Student: The target is the phospholipid transport system transporter-binding protein from Pseudomonas.

Target sequence: MTRGTLREVQSGGLALHGVIDMHVGAELRDAGRRLLAASAGRDVWVDCAAITQSSSVGLSLLLCWLRDARATGKQLQIRNLPDDMRQVAEVYGLLELLPLAD

Starting minibinder: MTPFERALRLNRRRVRELIGLARRRAAQLARQGDPAAAGGVRALLAAFRILAREYRNKPRVLAFLVEFFGQEIEEVFDQAQARR

Tutor: Every structure and outcome here is a computed view of the interface, not a laboratory measurement.

Student: For the first trial, is Y55->L in the binder worth it?

Tutor: Probably not; binding is predicted to fall. Y55, on the binder's second helix, rests against target L63 and L97. The variant cannot be placed reliably, so leucine's shorter reach is only a possible cause. The starting design remains the parent, the best so far, on which each trial builds.

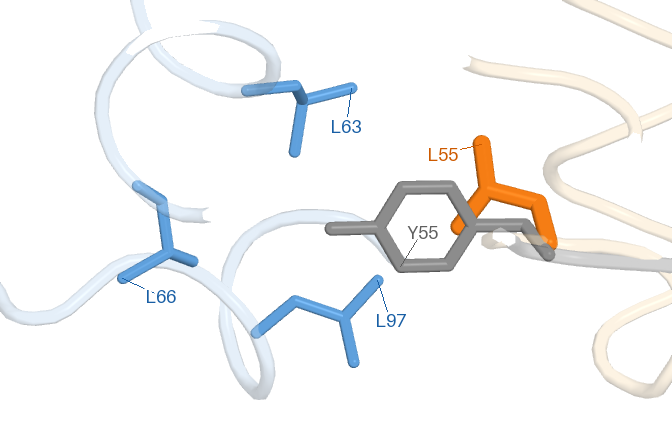
Y55->L overlaid on the parent's pose, with the old side chain gray, the new one orange, and target L63, L66 and L97 blue. Dashes in these pictures mark polar contacts in a single prediction; the text counts only contacts that most of the models share.

Student: Verdict on V61->W with E72->W?

Tutor: Detrimental, as modelled. Both sit on the binder's third helix, where V61 nestles against target L94 and L97 and E72 grazes target M22 and V57. Tryptophan may be too bulky, but the variant's position is uncertain and neither mutation is isolated.

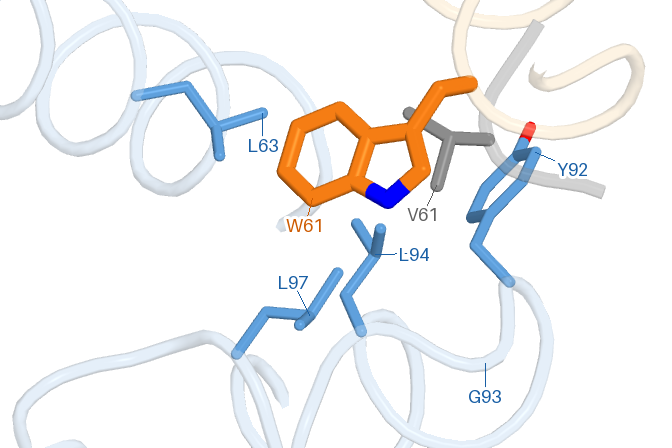
V61->W beside target Y92, L94 and L97.

Student: Is binding worse or better with A47->D?

Tutor: Far better in the prediction, making this the new parent. A47, on the second helix, has no lasting contact, whereas aspartate forms salt bridges with target R29 and R33 and touches C64. Its negative charge appears well matched to those arginines.

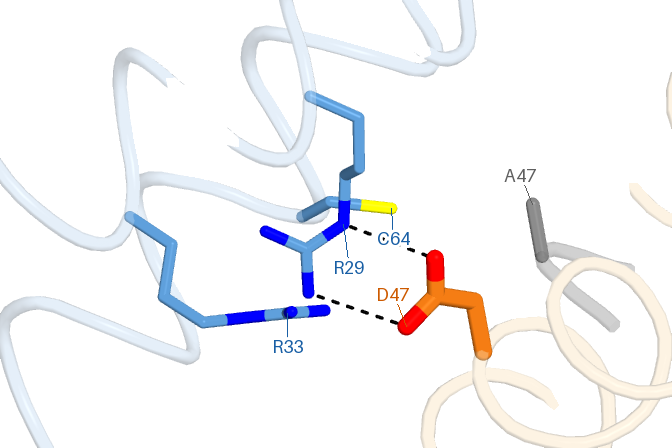
A47->D with target R29, R33 and C64.

Student: Is R60->H plus F68->Y worth making?

Tutor: Probably not; predicted binding falls sharply. On the third helix, histidine still touches target Y92 but loses arginine's hydrogen bonds to the backbone of target E90 and V91. Binder V61 also loses its backbone bond to Y92. Tyrosine extends F68's contact from target S56 to V57 and S60. Either mutation could be responsible.

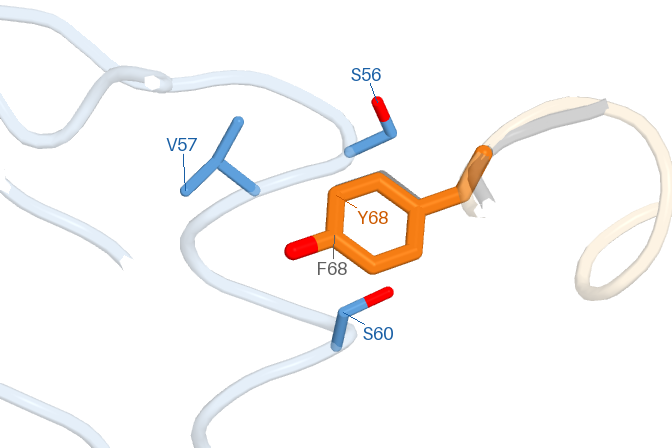
F68->Y with target S56, V57 and S60.

Student: Your verdict on F68->D with E75->F?

Tutor: Predicted to be beneficial, so both join the parent. Where F68 simply leans on target S56, aspartate hydrogen-bonds to S56, S60 and the backbone of V57. Farther along the helix, F75 keeps glutamate's contact with target M22 and adds H23. The serine hydroxyls plausibly suit a small polar partner, though the credit cannot be divided.

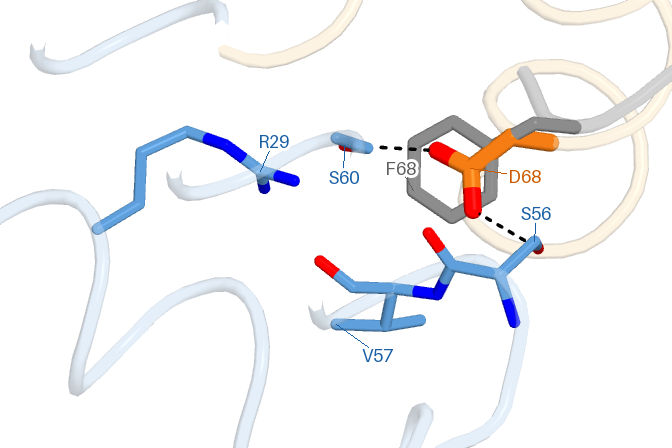
F68->D near target R29, S56, V57 and S60.

Student: Worse or better with R60->E and F64->D?

Tutor: Far worse, by prediction. Binder F64 lies among target S56, L59, S60, L63, Y92 and L94, a largely hydrophobic patch that aspartate hardly reaches. Burying a charge there would probably be costly. Glutamate also gives up R60's hydrogen bonds, so the cause remains open.

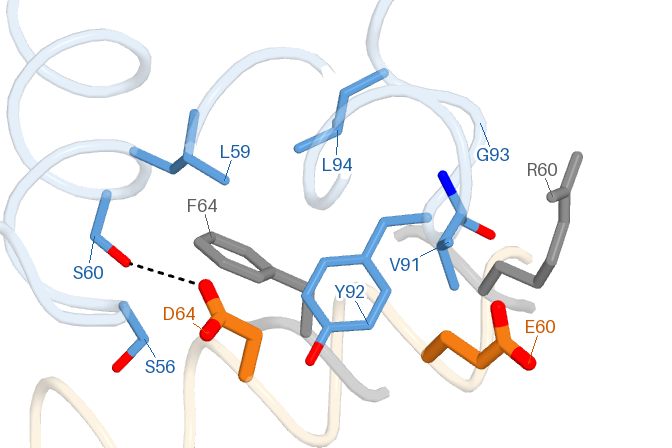
F64->D and R60->E near target L59, V91, Y92 and L94.

Student: Would L51->D with D68->L pay off?

Tutor: Probably not; a large loss is predicted. Position 51, on the second helix, trades packing against target L63 and C64 for a salt bridge with R67. L68 touches target S56, V57 and S60, but its side chain cannot hydrogen-bond. Both swaps may mismatch the local polarity.

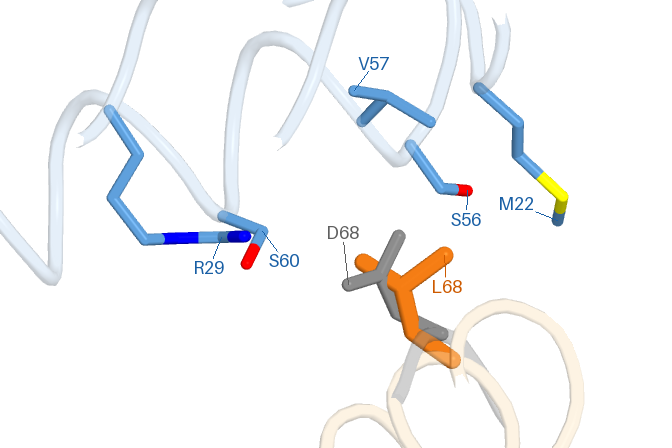
D68->L beside target S56, V57 and S60.

Student: Verdict on R60->S?

Tutor: Neutral, as computed, so the parent stays. Arginine's bonds to the backbone of target E90 and V91 give way to one with the backbone of Y92. The long, charged side chain seems dispensable.

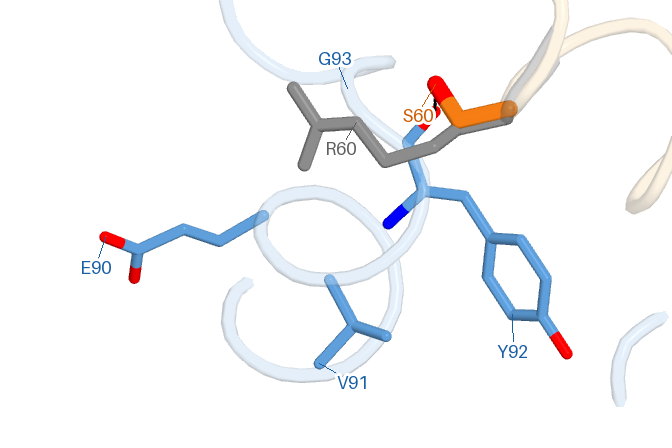
R60->S with target E90, V91 and Y92.

Student: Is binding worse or better with E54->S and F75->W?

Tutor: Neither; little change is expected. E54 only brushes target R70, leaving serine little to lose, and tryptophan covers target M22 and H23 as phenylalanine does.

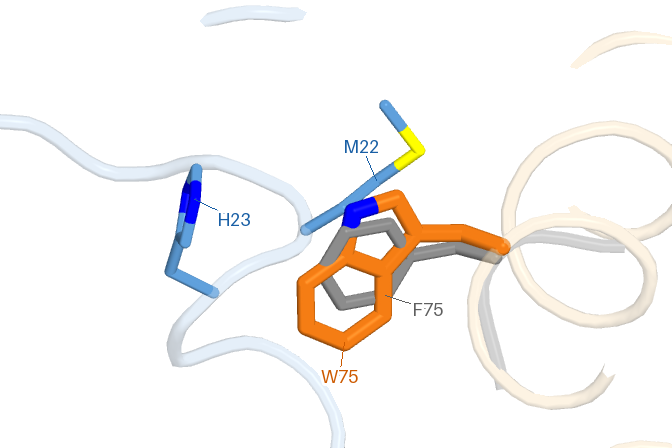
F75->W with target M22 and H23.

Student: Is R60->E worth it alone?

Tutor: Not for binding; no real change is predicted. Glutamate stays against target Y92 without arginine's hydrogen bonds. That points to F64->D as the source of the earlier pair's large loss.

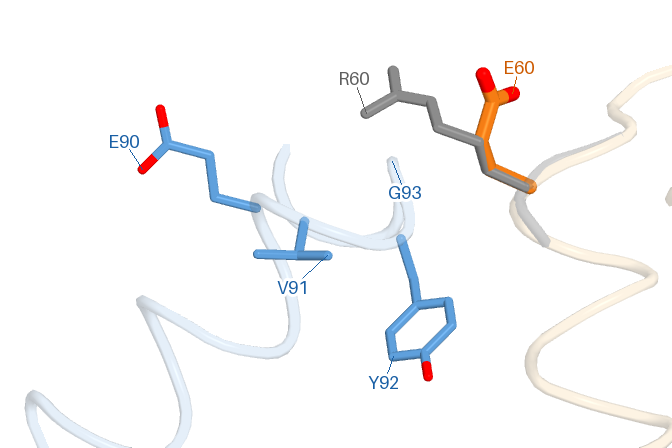
R60->E near target E90, V91 and Y92.

Student: What is the verdict on F64->K with E72->F?

Tutor: Strongly detrimental in the prediction. Lysine hydrogen-bonds to target S56 but abandons L59, L63 and L94. F72 meets target G25 and V57, losing glutamate's salt bridge to R29 and hydrogen bond to S60. Uncovering the leucines is a likely cause, consistent with F64->D, but is not isolated here.

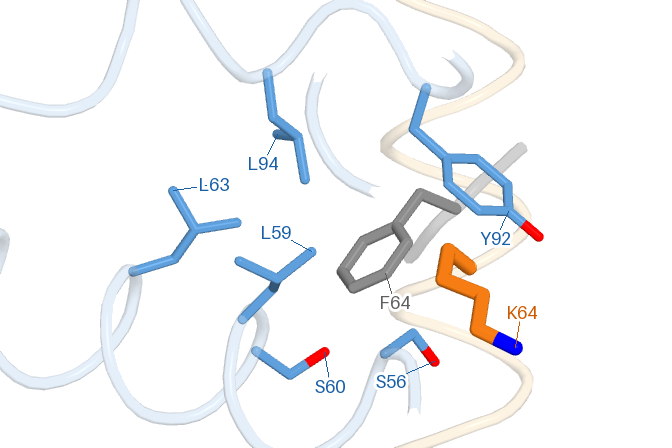
F64->K among target S56, L59, L63, Y92 and L94.

Student: Worse or better with L51->Q?

Tutor: Neither, as modelled. Glutamine preserves leucine's packing against target L63 and C64 and adds a hydrogen bond to the L63 backbone. Polarity seems acceptable here if the side chain still reaches that surface.

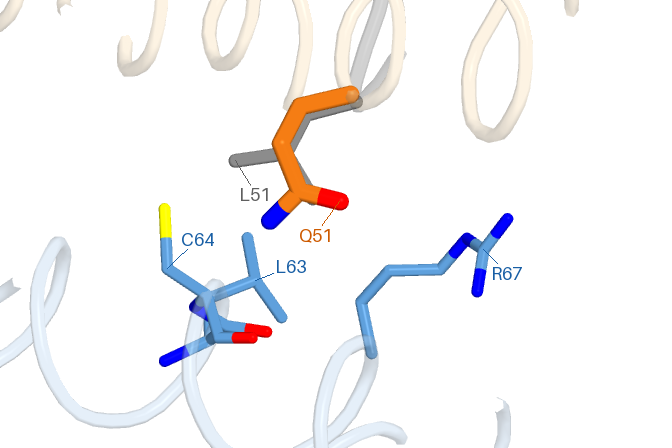
L51->Q with target L63, C64 and R67.

Student: Is R60->L plus E72->W worthwhile?

Tutor: Not for binding, which is expected to hold steady. Leucine retains only the contact with target Y92. Tryptophan exchanges glutamate's polar bonds for packing across target M22, G25, V57 and L61. Its acceptance here suggests V61->W causes the second trial's loss, although the parent differs.

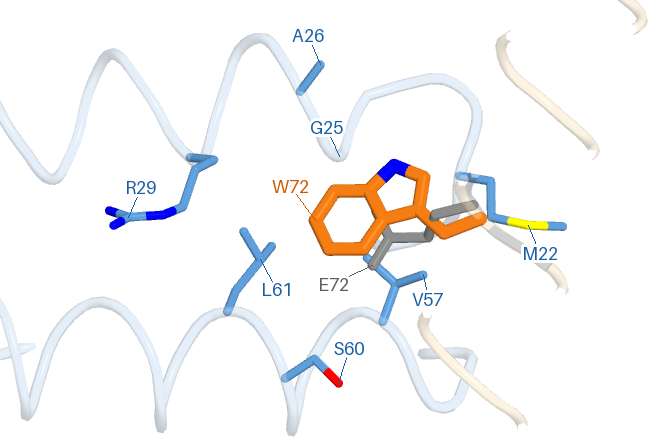
E72->W near target M22, G25, V57 and L61.

Student: Verdict on I50->A with E72->R?

Tutor: Beneficial by prediction, and both enter the parent. Alanine touches target R67 as isoleucine does. Arginine keeps the contacts with target V57 and S60, while the salt bridge to target R29 passes from binder E72 to D47. Binder L51 also gains contact with target R67. These shifts may help, but neither mutation is tested alone.

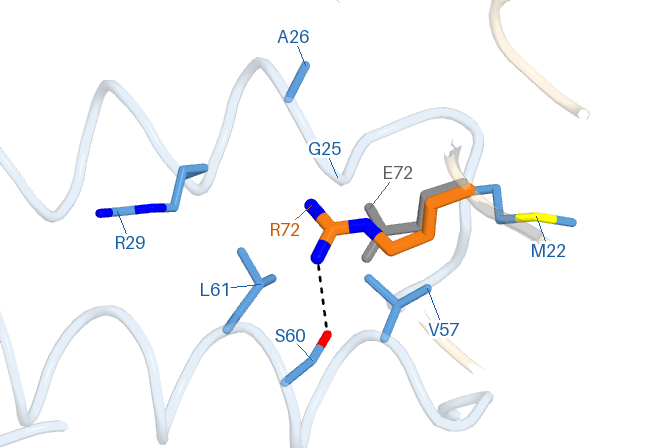
E72->R near target R29, V57 and S60.

Student: Does R60->K make binding worse or better?

Tutor: Neither, as computed. Lysine keeps the positive charge and the contact with target Y92, and losing the hydrogen bonds again carries no evident cost.

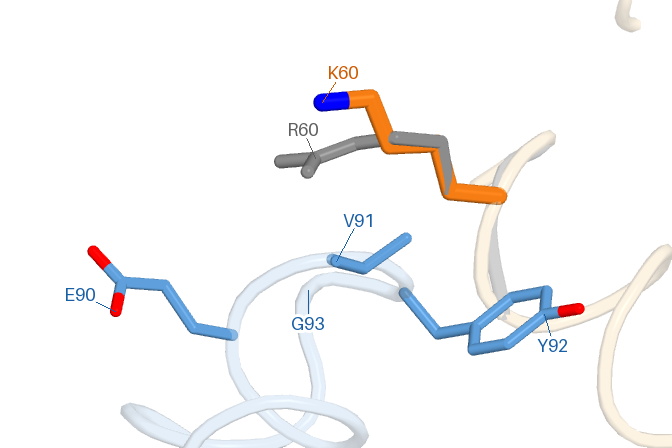
R60->K beside target E90, V91 and Y92.

Student: Are A50->D and F75->T worth it?

Tutor: Not for binding; the prediction is about level. Aspartate touches target R67, like alanine, without forming a salt bridge. Threonine keeps target M22 but loses H23, so a ring at 75 looks optional.

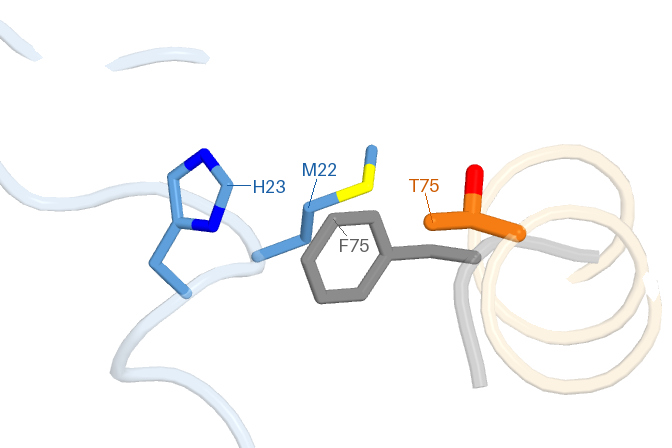
F75->T with target M22 and H23.

Student: Your verdict on R60->G with F69->Y?

Tutor: Predicted to be neutral. Glycine scarcely meets target Y92, so even removing this side chain seems tolerable. Tyrosine rests on target S60 just as phenylalanine does, its hydroxyl adding no bond.

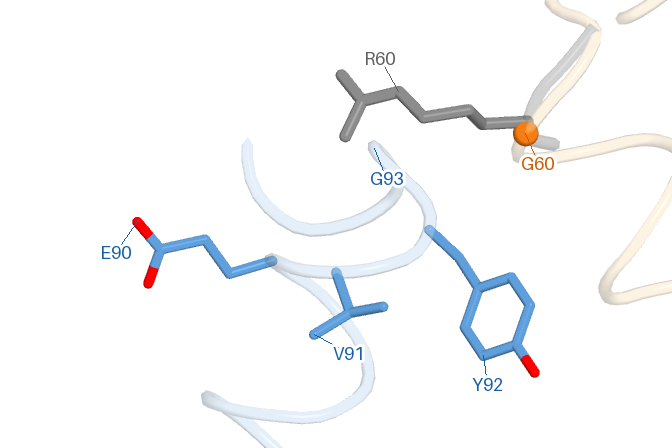
R60->G near target E90, V91 and Y92.

Student: Worse or better with Y55->I and R60->W?

Tutor: Worse, in the prediction. Isoleucine loses most of tyrosine's contact with target L97, and binder K58, in the adjoining loop, loses L97 too. Tryptophan still touches target Y92. Given Y55->L and the tolerance at 60, Y55->I is the likelier cause.

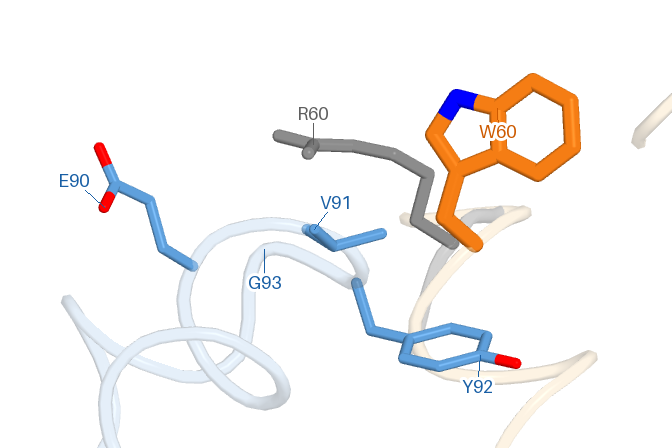
R60->W with target E90, V91 and Y92.

Student: Would T2->R with Q71->F be worth it?

Tutor: Not for binding; no change is expected. Position 2, near the binder's N-terminus, makes no stable contact either way, and phenylalanine at 71 only skims target M22, as glutamine does.

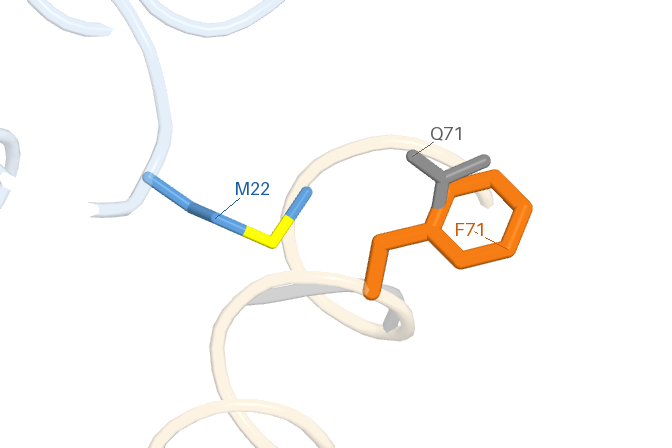
Q71->F beside target M22.

Student: Which design is best overall?

Tutor: The one carrying A47->D, I50->A, F68->D, E72->R and E75->F. It has a confidently modelled interface and is predicted to bind far better than the start.

Its sequence: MTPFERALRLNRRRVRELIGLARRRAAQLARQGDPAAAGGVRALLADFRALAREYRNKPRVLAFLVEDFGQRIEFVFDQAQARR

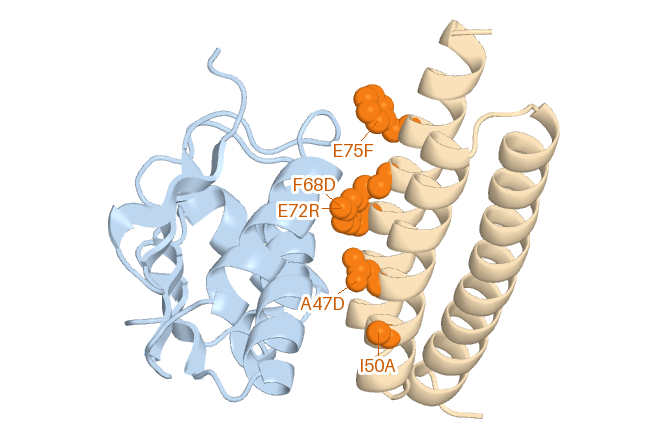
The final complex, with the target pale blue, the binder pale orange and side chains that differ from the start as orange spheres.

Student: So what does this target want from a binder?

Tutor: The predictions favor a hydrophobic center: binder F64 against target L59, L63, Y92 and L94, a compact V61 against L94 and L97, and an aromatic Y55 on L97. Beside it, they favor aspartate at 47 facing target R29, the clearest single gain. Aspartate at 68, bonding to target S56 and S60, also looks useful, though that evidence comes from paired mutations.

Binder positions 50, 60, 72 and 75 accept varied side chains, and 51 takes leucine or glutamine. The predictions argue against aliphatic replacements for Y55 and a charge at 64 and, less certainly, against bulk at 61, aspartate at 51, and leucine or tyrosine at 68.